# Mutations in a minibinder against SlyA

Target, the transcriptional regulator SlyA: MNTEYKNFSKMLHLTSRALRMAIDRRLKYLGLSQASWVAVAAIAGAESPLSQSELAQRLGVEGATVVTMVDRLVKIGLVLRIPTPADRRKKLLVVTDEGKTLYEKVRTEADALGKEILEDVDARDMQVAMRVLEKVYNATETLT

Starting minibinder: SEEAEAAVDIGFAVFFFLWLLEGSGEASPEDRRRYRRLANAGAAVYFRGLAELAGGNDAERFLRRM

Structure prediction before any mutation:
Amino acid sequence: MNTEYKNFSKMLHLTSRALRMAIDRRLKYLGLSQASWVAVAAIAGAESPLSQSELAQRLGVEGATVVTMVDRLVKIGLVLRIPTPADRRKKLLVVTDEGKTLYEKVRTEADALGKEILEDVDARDMQVAMRVLEKVYNATETLT
Amino acid sequence: SEEAEAAVDIGFAVFFFLWLLEGSGEASPEDRRRYRRLANAGAAVYFRGLAELAGGNDAERFLRRM
């Protein structure tokens, strides 16, 4: 394996870590852990409301862990459990108005951070980087 | 473990950028559905990594990172 491939893979990982940490620092003032707002975003992003079992399946988390996770989100006012008329045992997860407000604050901070990070990146360099990533993606799609 | 840390970092990055794209208003409805599906996969990788760092089966330790 050549040195350029190892350096490319290392930079992908390091860049991902740096971004995650920068977002986490930017959002710390909201008093909400990164895992909590990722969970809220997953609930909010579903095309139709999810049950806790559907959320567990989607996130790859054990059922008991999802129950505790959702309990905490309900306790801090970001999510509600709403019973379904057809099956009162099946609760659907809905983001509250406070949860939506928090979610939009996260989006605003994330957009601002993205602009700051890319402020000094030359558009031609960005185009080259995107072209390289696309070629790597396409090459892996054609392997048999 | 290094694998769990990588899952957290990379899973988050996949989730985050696709989540931003899905919400941007510029994507077609078909692309938004694809971005949402892929973002959910990234979130799953992220949470699997967090669970492993917390000790696997210890739900209480996992949730303290929340």
């Amino acid at each position: 394996m050549n040195t350029e491939y190892k350096n490319f893979s290392k930079m992908l990982h390091l860049t991902s870590r740096a971004l995650r940490m920068a977002i986490d620092r930017r959002l710390k003032y909201l008093g909400l852990s990164q895992a909590s707002w990722v969970a809220v975003a997953a609930i909010a992003g579903a095309e139709s409301p999810l049950s806790q079992s559907e959320l567990a399946q989607r996130l790859g988390v054990e059922g008991a862990t999802v129950v505790t996770m959702v309990d905490r989100l309900v306790k801090i006012g970001l999510v509600l459990r709403i019973p379904t008329p057809a099956d009162r045992r099946k609760k659907l997860l809905v983001v509250t108005d406070e949860g939506k407000t928090l979610y939009e604050k996260v989006r605003t901070e994330a957009d601002a951070l993205g602009k700051e990070i890319l402020e000094d990146v030359d558009a031609r360099d960005m185009q080259v980087a995107m072209r390289v990533l696309e070629k790597v993606y396409n090459a892996t799609e054609t392997l048999t | 473990s290094e694998e769990a840390e990588a899952a957290v970092d990379i899973g988050f990055a996949v989730f985050f950028f696709l989540w931003l794209l899905e919400g941007s208003g510029e994507a077609s409805p078909e692309d938004r559905r694809r971005y949402r599906r892929l973002a959910n996969a990234g979130a799953a990788v992220y949470f699997r990594g967090l669970a492993e760092l917390a000790g696997g089966n210890d739900a209480e330790r996992f949730l303290r990172r929340m």

All structures and outcomes here are computed predictions, not experimental measurements.

## A59P

A59P ranks about level with the starting design, which remains the reference. In binder helix 3, A59 only grazes target T65, whereas proline rests against target T68. Elsewhere, binder L63 reaches target R72 while binder E5 loses its salt bridge to target R17, so gains and losses may cancel.

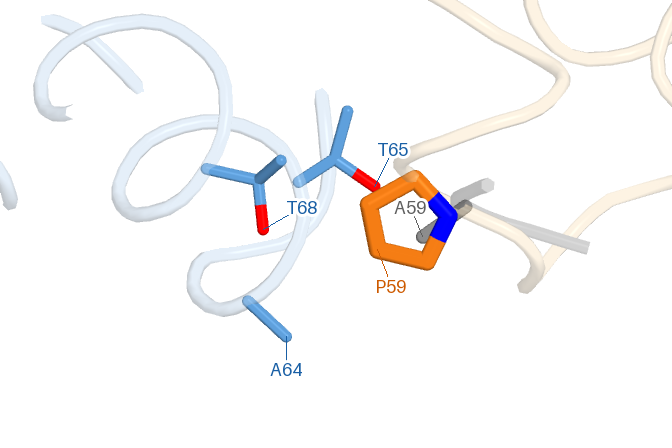
A59P beside target A64, T65 and T68, with the old side chain gray, the new one orange and target residues blue. These views use one predicted model apiece and draw its polar contacts as dashes; the text goes by what most predictions agree on, which may be fewer bonds.

## F62W

F62W leaves the ranking essentially unchanged and is not kept. Both rings at this helix 3 position lie against target T65 and M69, so the larger tryptophan appears to fit without finding new partners.

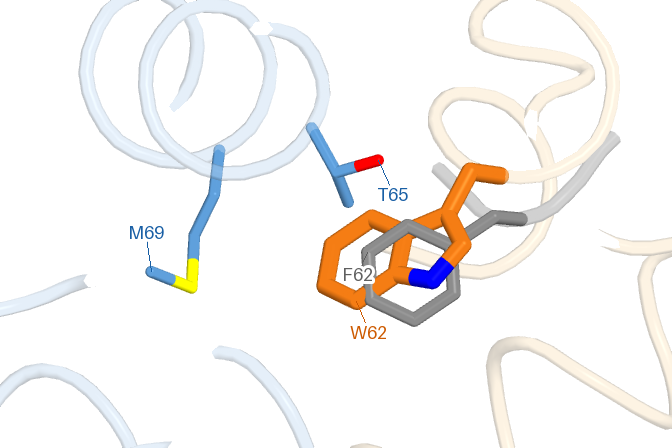
F62W with target T65 and M69.

## F12K

The F12K mutant scores far below the reference. In binder helix 1, F12 nestles among target R20, I23, Q34, W37 and V38. Lysine forms a salt bridge with target D24 and a hydrogen bond with Q34, but loses I23 and V38. The new polar contacts seem a poor trade for a ring covering nonpolar surface.

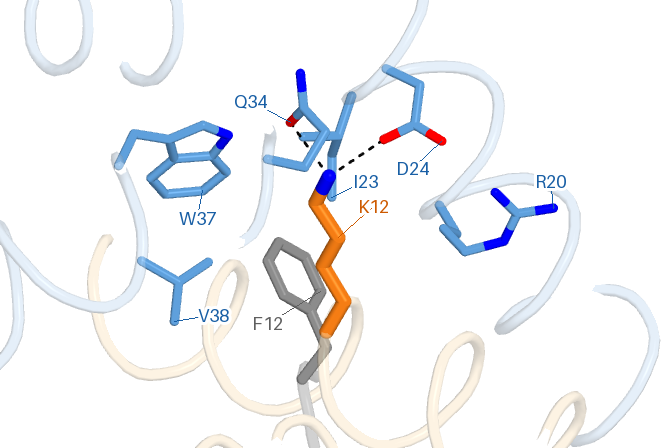
F12K among target R20, I23, D24, Q34, W37 and V38.

## A6R+L18F

A6R+L18F ranks better and becomes the reference. Both mutations lie in helix 1. The long arginine leans on target H13, which alanine scarcely reaches, and binder I10 now meets H13 too. Position 18 has no stable target contact as either leucine or phenylalanine in this comparison. Closer packing around target H13 is a plausible explanation, but neither mutation is tested alone, so neither can take the credit.

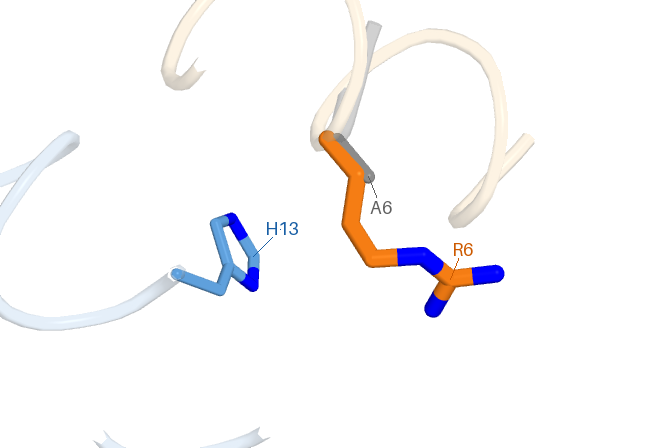
A6R next to target H13.

## F12N+Y46F

With F12N+Y46F, the design ranks far worse. Asparagine at binder position 12 keeps target R20 and hydrogen-bonds to Q34, but gives up I23, W37 and V38. In binder helix 2, F46 still lies against target Q34, A35 and V38, yet without the tyrosine hydroxyl it loses the hydrogen bonds to Q34 and the A35 backbone. Either loss, or both, could account for the drop.

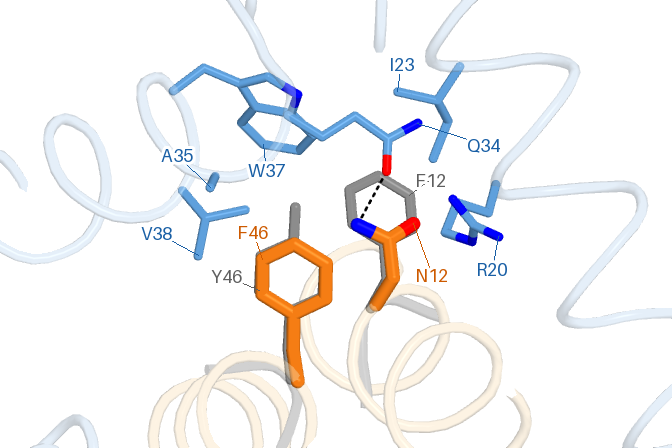
F12N+Y46F with target R20, I23, Q34, A35, W37 and V38.

## R65F

R65F scores above the reference and is carried forward alongside A6R+L18F. At the end of binder helix 3, both arginine and phenylalanine make a backbone hydrogen bond to target S33. That bond needs no particular side chain, so the contacts do not explain the improvement.

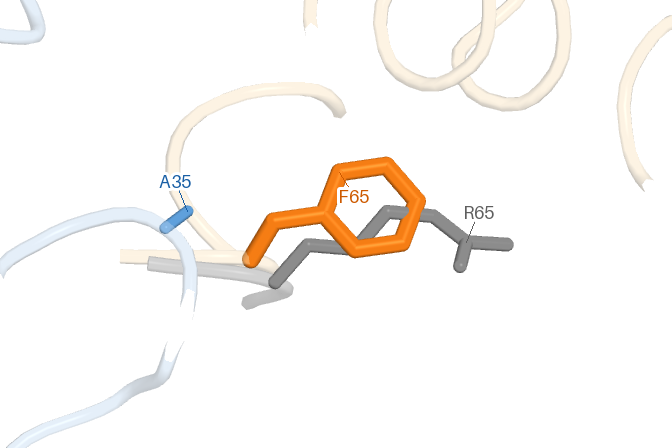
R65F near target A35.

## I10V

I10V scores about the same as the reference and is set aside. Isoleucine in binder helix 1 touches target L12 and H13, while valine, one carbon smaller, only skims target H13 and S16. This bit of packing seems to contribute little.

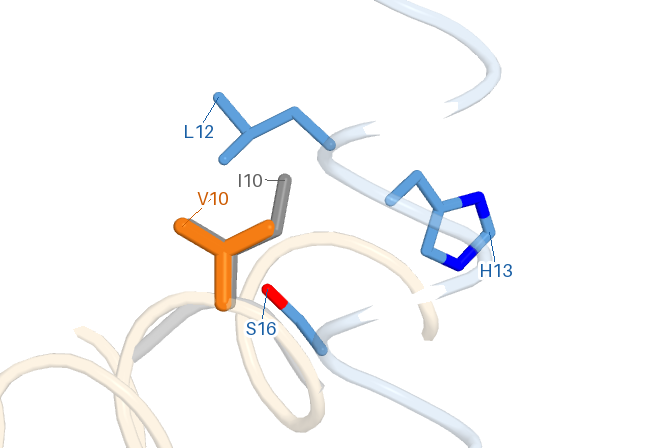
I10V with target L12, H13 and S16.

## F62N

The F62N mutant ranks worse. The binder's ring covers target T65 and M69, whereas the small, polar asparagine finds no lasting partner. Nearby, binder L63 loses target R72 and binder M66 loses target S33 and A35, although binder F65 picks up target M69. Since tryptophan is tolerated here, a large nonpolar side chain probably helps seat this end of the binder.

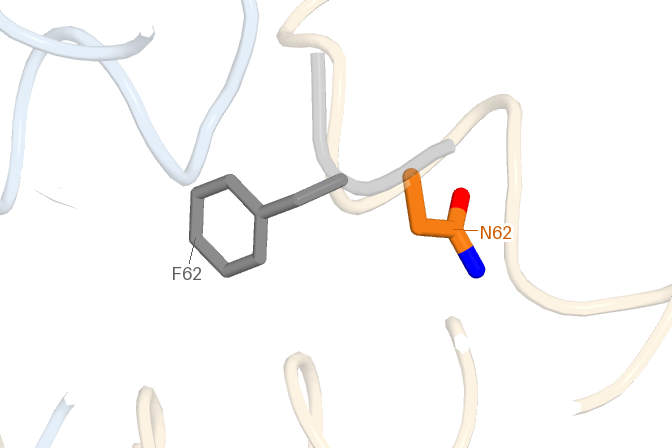
F62N, with the old binder laid onto the new pose and no target residue near enough to draw.

## R36Q

R36Q makes little difference to the ranking, and the reference stands. Arginine in binder helix 2 forms a salt bridge with E47 in a target loop; glutamine instead hydrogen-bonds to the backbone of target G45. Either one polar contact replaces the other, or neither matters much.

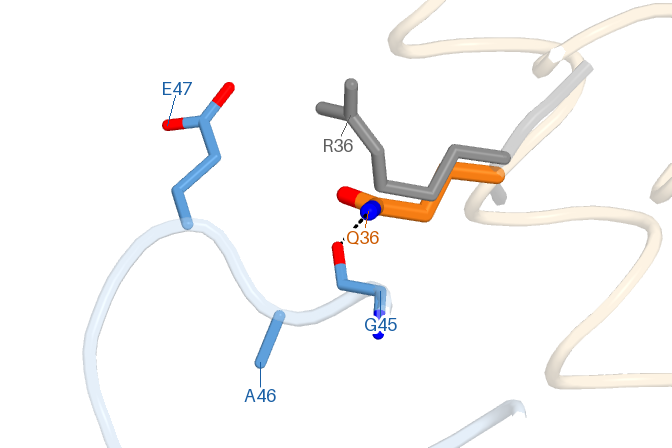
R36Q beside target G45, A46 and E47.

## F12D

F12D scores far below the reference. Aspartate stays against target R20 and hydrogen-bonds to Q34, but loses the ring's contacts with target L19, I23, W37 and V38. Binder Y46 also loses its hydrogen bond to target Q34. Both positive and negative replacements fare badly at position 12, which points to missing hydrophobic packing more than to the sign of the charge.

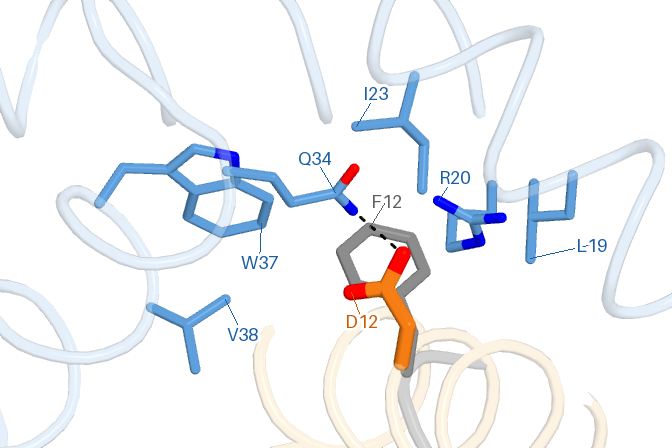
F12D among target L19, R20, I23, Q34, W37 and V38.

## M66F

M66F ranks on a par with the reference and is not adopted. At the binder's C-terminus, phenylalanine preserves methionine's packing with target A35, S36, M69 and L73 and its backbone hydrogen bond to S33. It gives up target R72 and the hydrogen bond to S36. The site appears to accept either a flexible or an aromatic hydrophobic side chain.

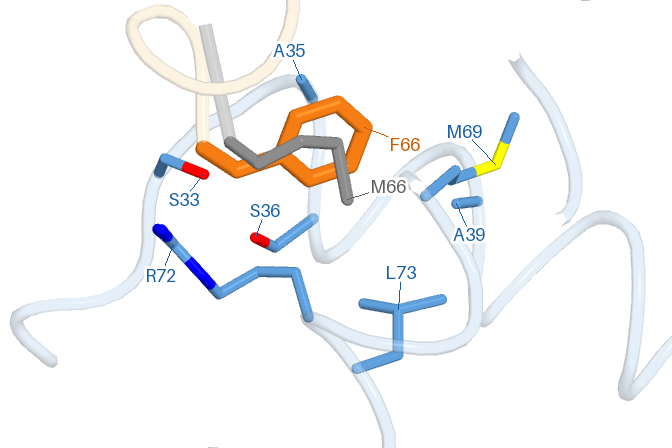
M66F with target S33, A35, S36, A39, M69, R72 and L73.

## L20D+M66Q

Together, L20D+M66Q rank far worse than the reference. In binder helix 1, L20 lies against target A110 and D111. Aspartate gains a salt bridge and a backbone hydrogen bond to target R107, but brings its negative charge close to that of D111. Binder Q66 merely brushes target S33, leaving the patch that methionine covers. Repulsion and lost packing are both plausible causes, and this mutant cannot separate them.

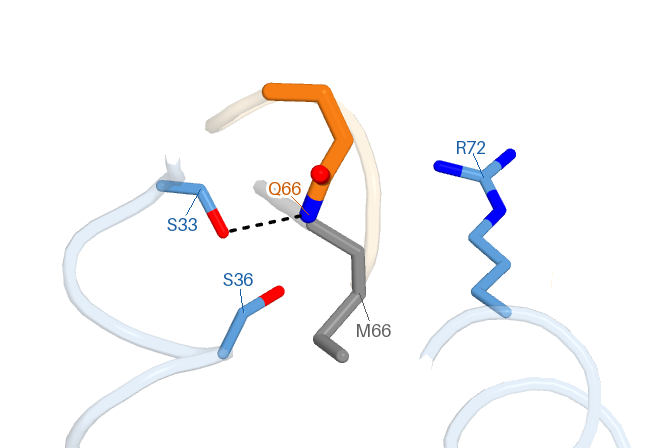
M66Q near target S33, S36 and R72, with the old binder laid onto the new pose.

## L20E+L50V

L20E+L50V scores below the reference. Glutamate keeps contact with target A110 and hydrogen-bonds to the backbone of target D111, but again places like charges together. In binder helix 2, L50 hardly reaches target A35, and valine has no consistent contact. Both mutants with an acid at position 20 lose ground, which suggests repulsion from target D111, although each carries a second mutation.

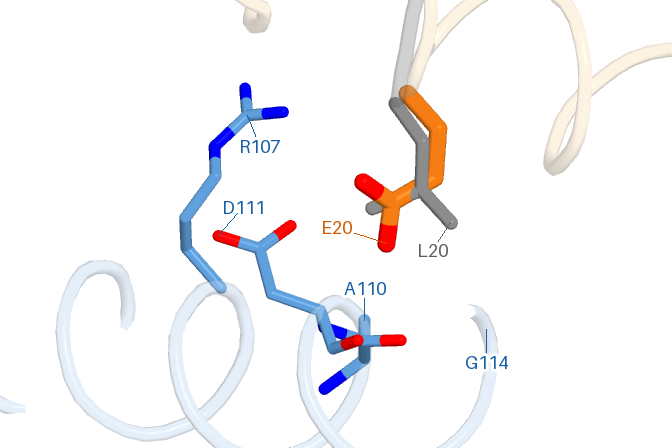
L20E with target R107, A110, D111 and G114.

## F18Y+A59P

The ranking holds about steady with F18Y+A59P, so neither mutation is kept. In the current reference, binder F18 touches target M130, a contact that tyrosine does not maintain. Binder P59 settles against target A64, T65 and T68, which alanine only grazes. A59P alone is also neutral on the starting design, so neither change appears to matter much.

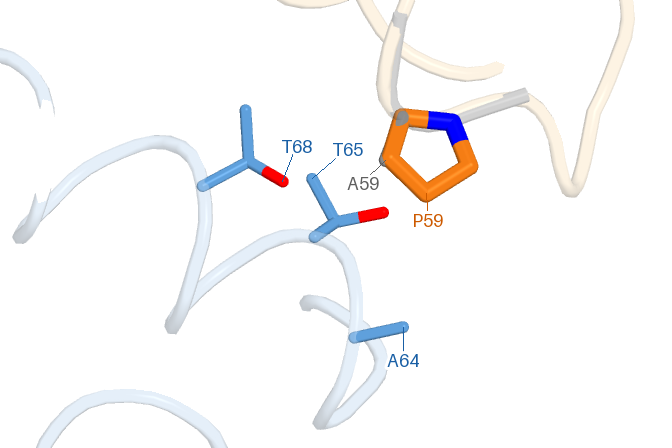
A59P beside target A64, T65 and T68.

## F12I+F47R

The F12I+F47R mutant ranks far worse. Its position on the target cannot be predicted reliably, so there are no new contacts to interpret. In the reference, binder F12 fills the patch around target I23 and W37, while binder F47, in helix 2, meets target A35, V38, A39, L59 and M69. Arginine would probably suit that nonpolar site poorly, and isoleucine may not fill the space of a ring, but their separate effects are unknown.

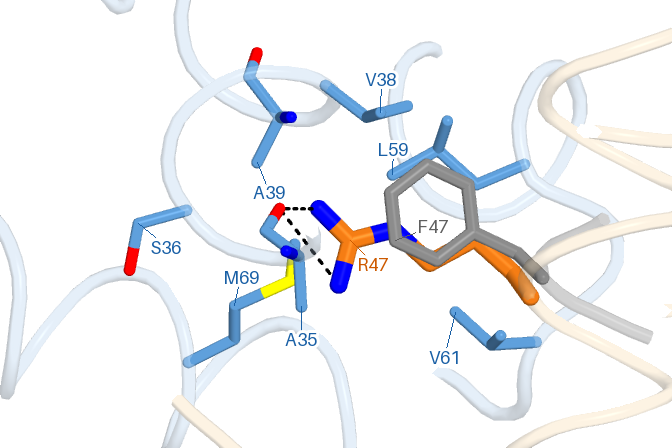
F47R with target A35, S36, V38, A39, L59, V61 and M69.

## F15W+L63F

F15W+L63F ranks worse than the reference. Both larger side chains keep the same partners: target W37, V38 and A41 for position 15 in helix 1, and target T68 and R72 for position 63 in helix 3. Elsewhere, binder W19 loses target W37, binder A44 loses target L59, and binder F47 trades target A39 for V61. The extra bulk may displace neighboring side chains, though either mutation could be responsible.

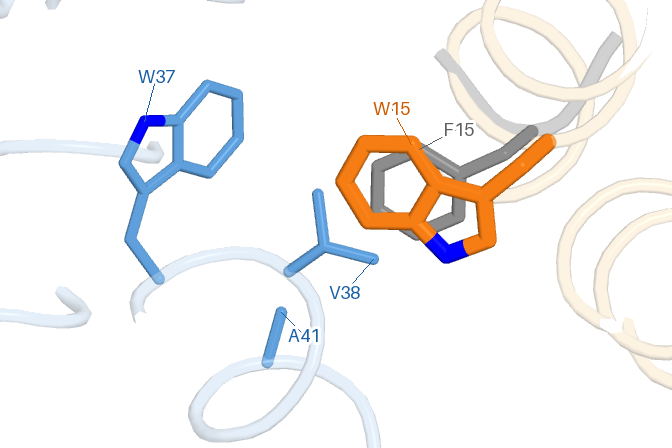
F15W against target W37, V38 and A41.

## F18V+R48L

With F18V+R48L, the design scores far below the reference. Binder F18 touches target M130, and binder R48, in helix 2, touches target G60; neither shorter replacement holds a target contact. Binder W19 also loses target W37. Tyrosine at position 18 loses target M130 with no evident cost, so that contact alone is an unlikely explanation. The ring's bulk or the arginine may matter, but the contacts leave the size of the drop unexplained.

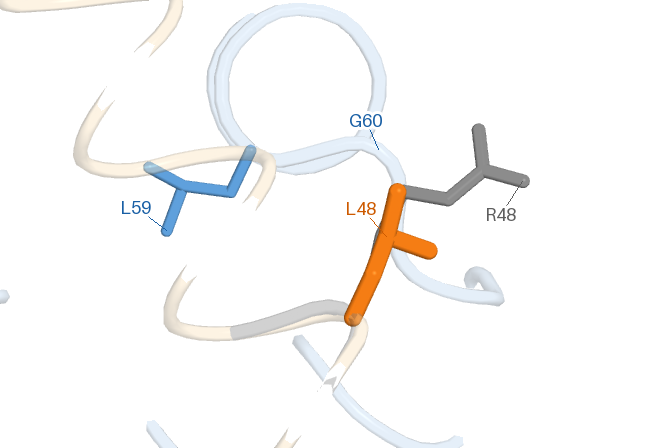
R48L near target L59 and G60.

## The final design

The best design is A6R+L18F+R65F. It ranks far better than the start, and its interface is predicted with confidence.

Final sequence: SEEAERAVDIGFAVFFFFWLLEGSGEASPEDRRRYRRLANAGAAVYFRGLAELAGGNDAERFLRFM

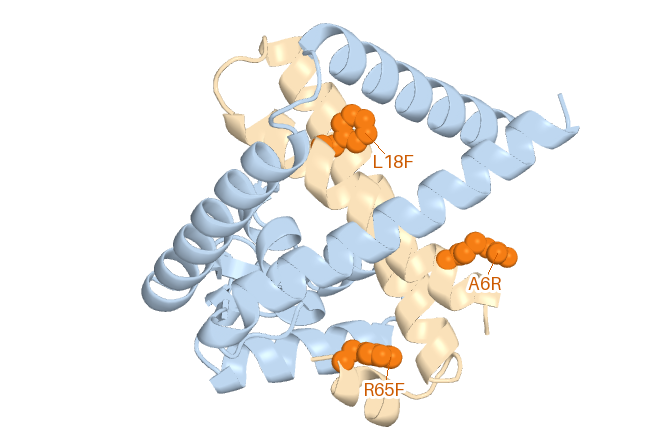
The whole final complex, with the target pale blue, the binder pale orange and the side chains that differ from the start as orange spheres.

## What SlyA wants from a binder

The predictions favor a broad hydrophobic face rich in aromatic rings. The clearest case is binder F12, against target L19, I23, W37 and V38. Binder position 62 favors a large ring, phenylalanine or tryptophan, over target T65 and M69, and position 66 accepts methionine or phenylalanine.

Paired mutations give less direct support for keeping binder F15, L20 and F47 for packing, Y46 for its ring and hydroxyl, R48, and an aromatic residue at position 18. The best design also has R6 against target H13, and F65, whose advantage is unexplained. In the modelled interface, binder D9 pairs with target R17 and R20, while binder F16, F17 and W19 add aromatic packing, though no mutant tests these positions.

The predictions disfavor charged side chains at binder position 12 and a small polar one at 62. With less certainty, they also disfavor an acid at 20 beside target D111, arginine at 47, glutamine at 66, and added bulk at 15 and 63 together. Binder positions 10, 36 and 59 tolerate the replacements tried. Across this series, a new salt bridge or hydrogen bond is not predicted to make up for stripping a well-packed hydrophobic site.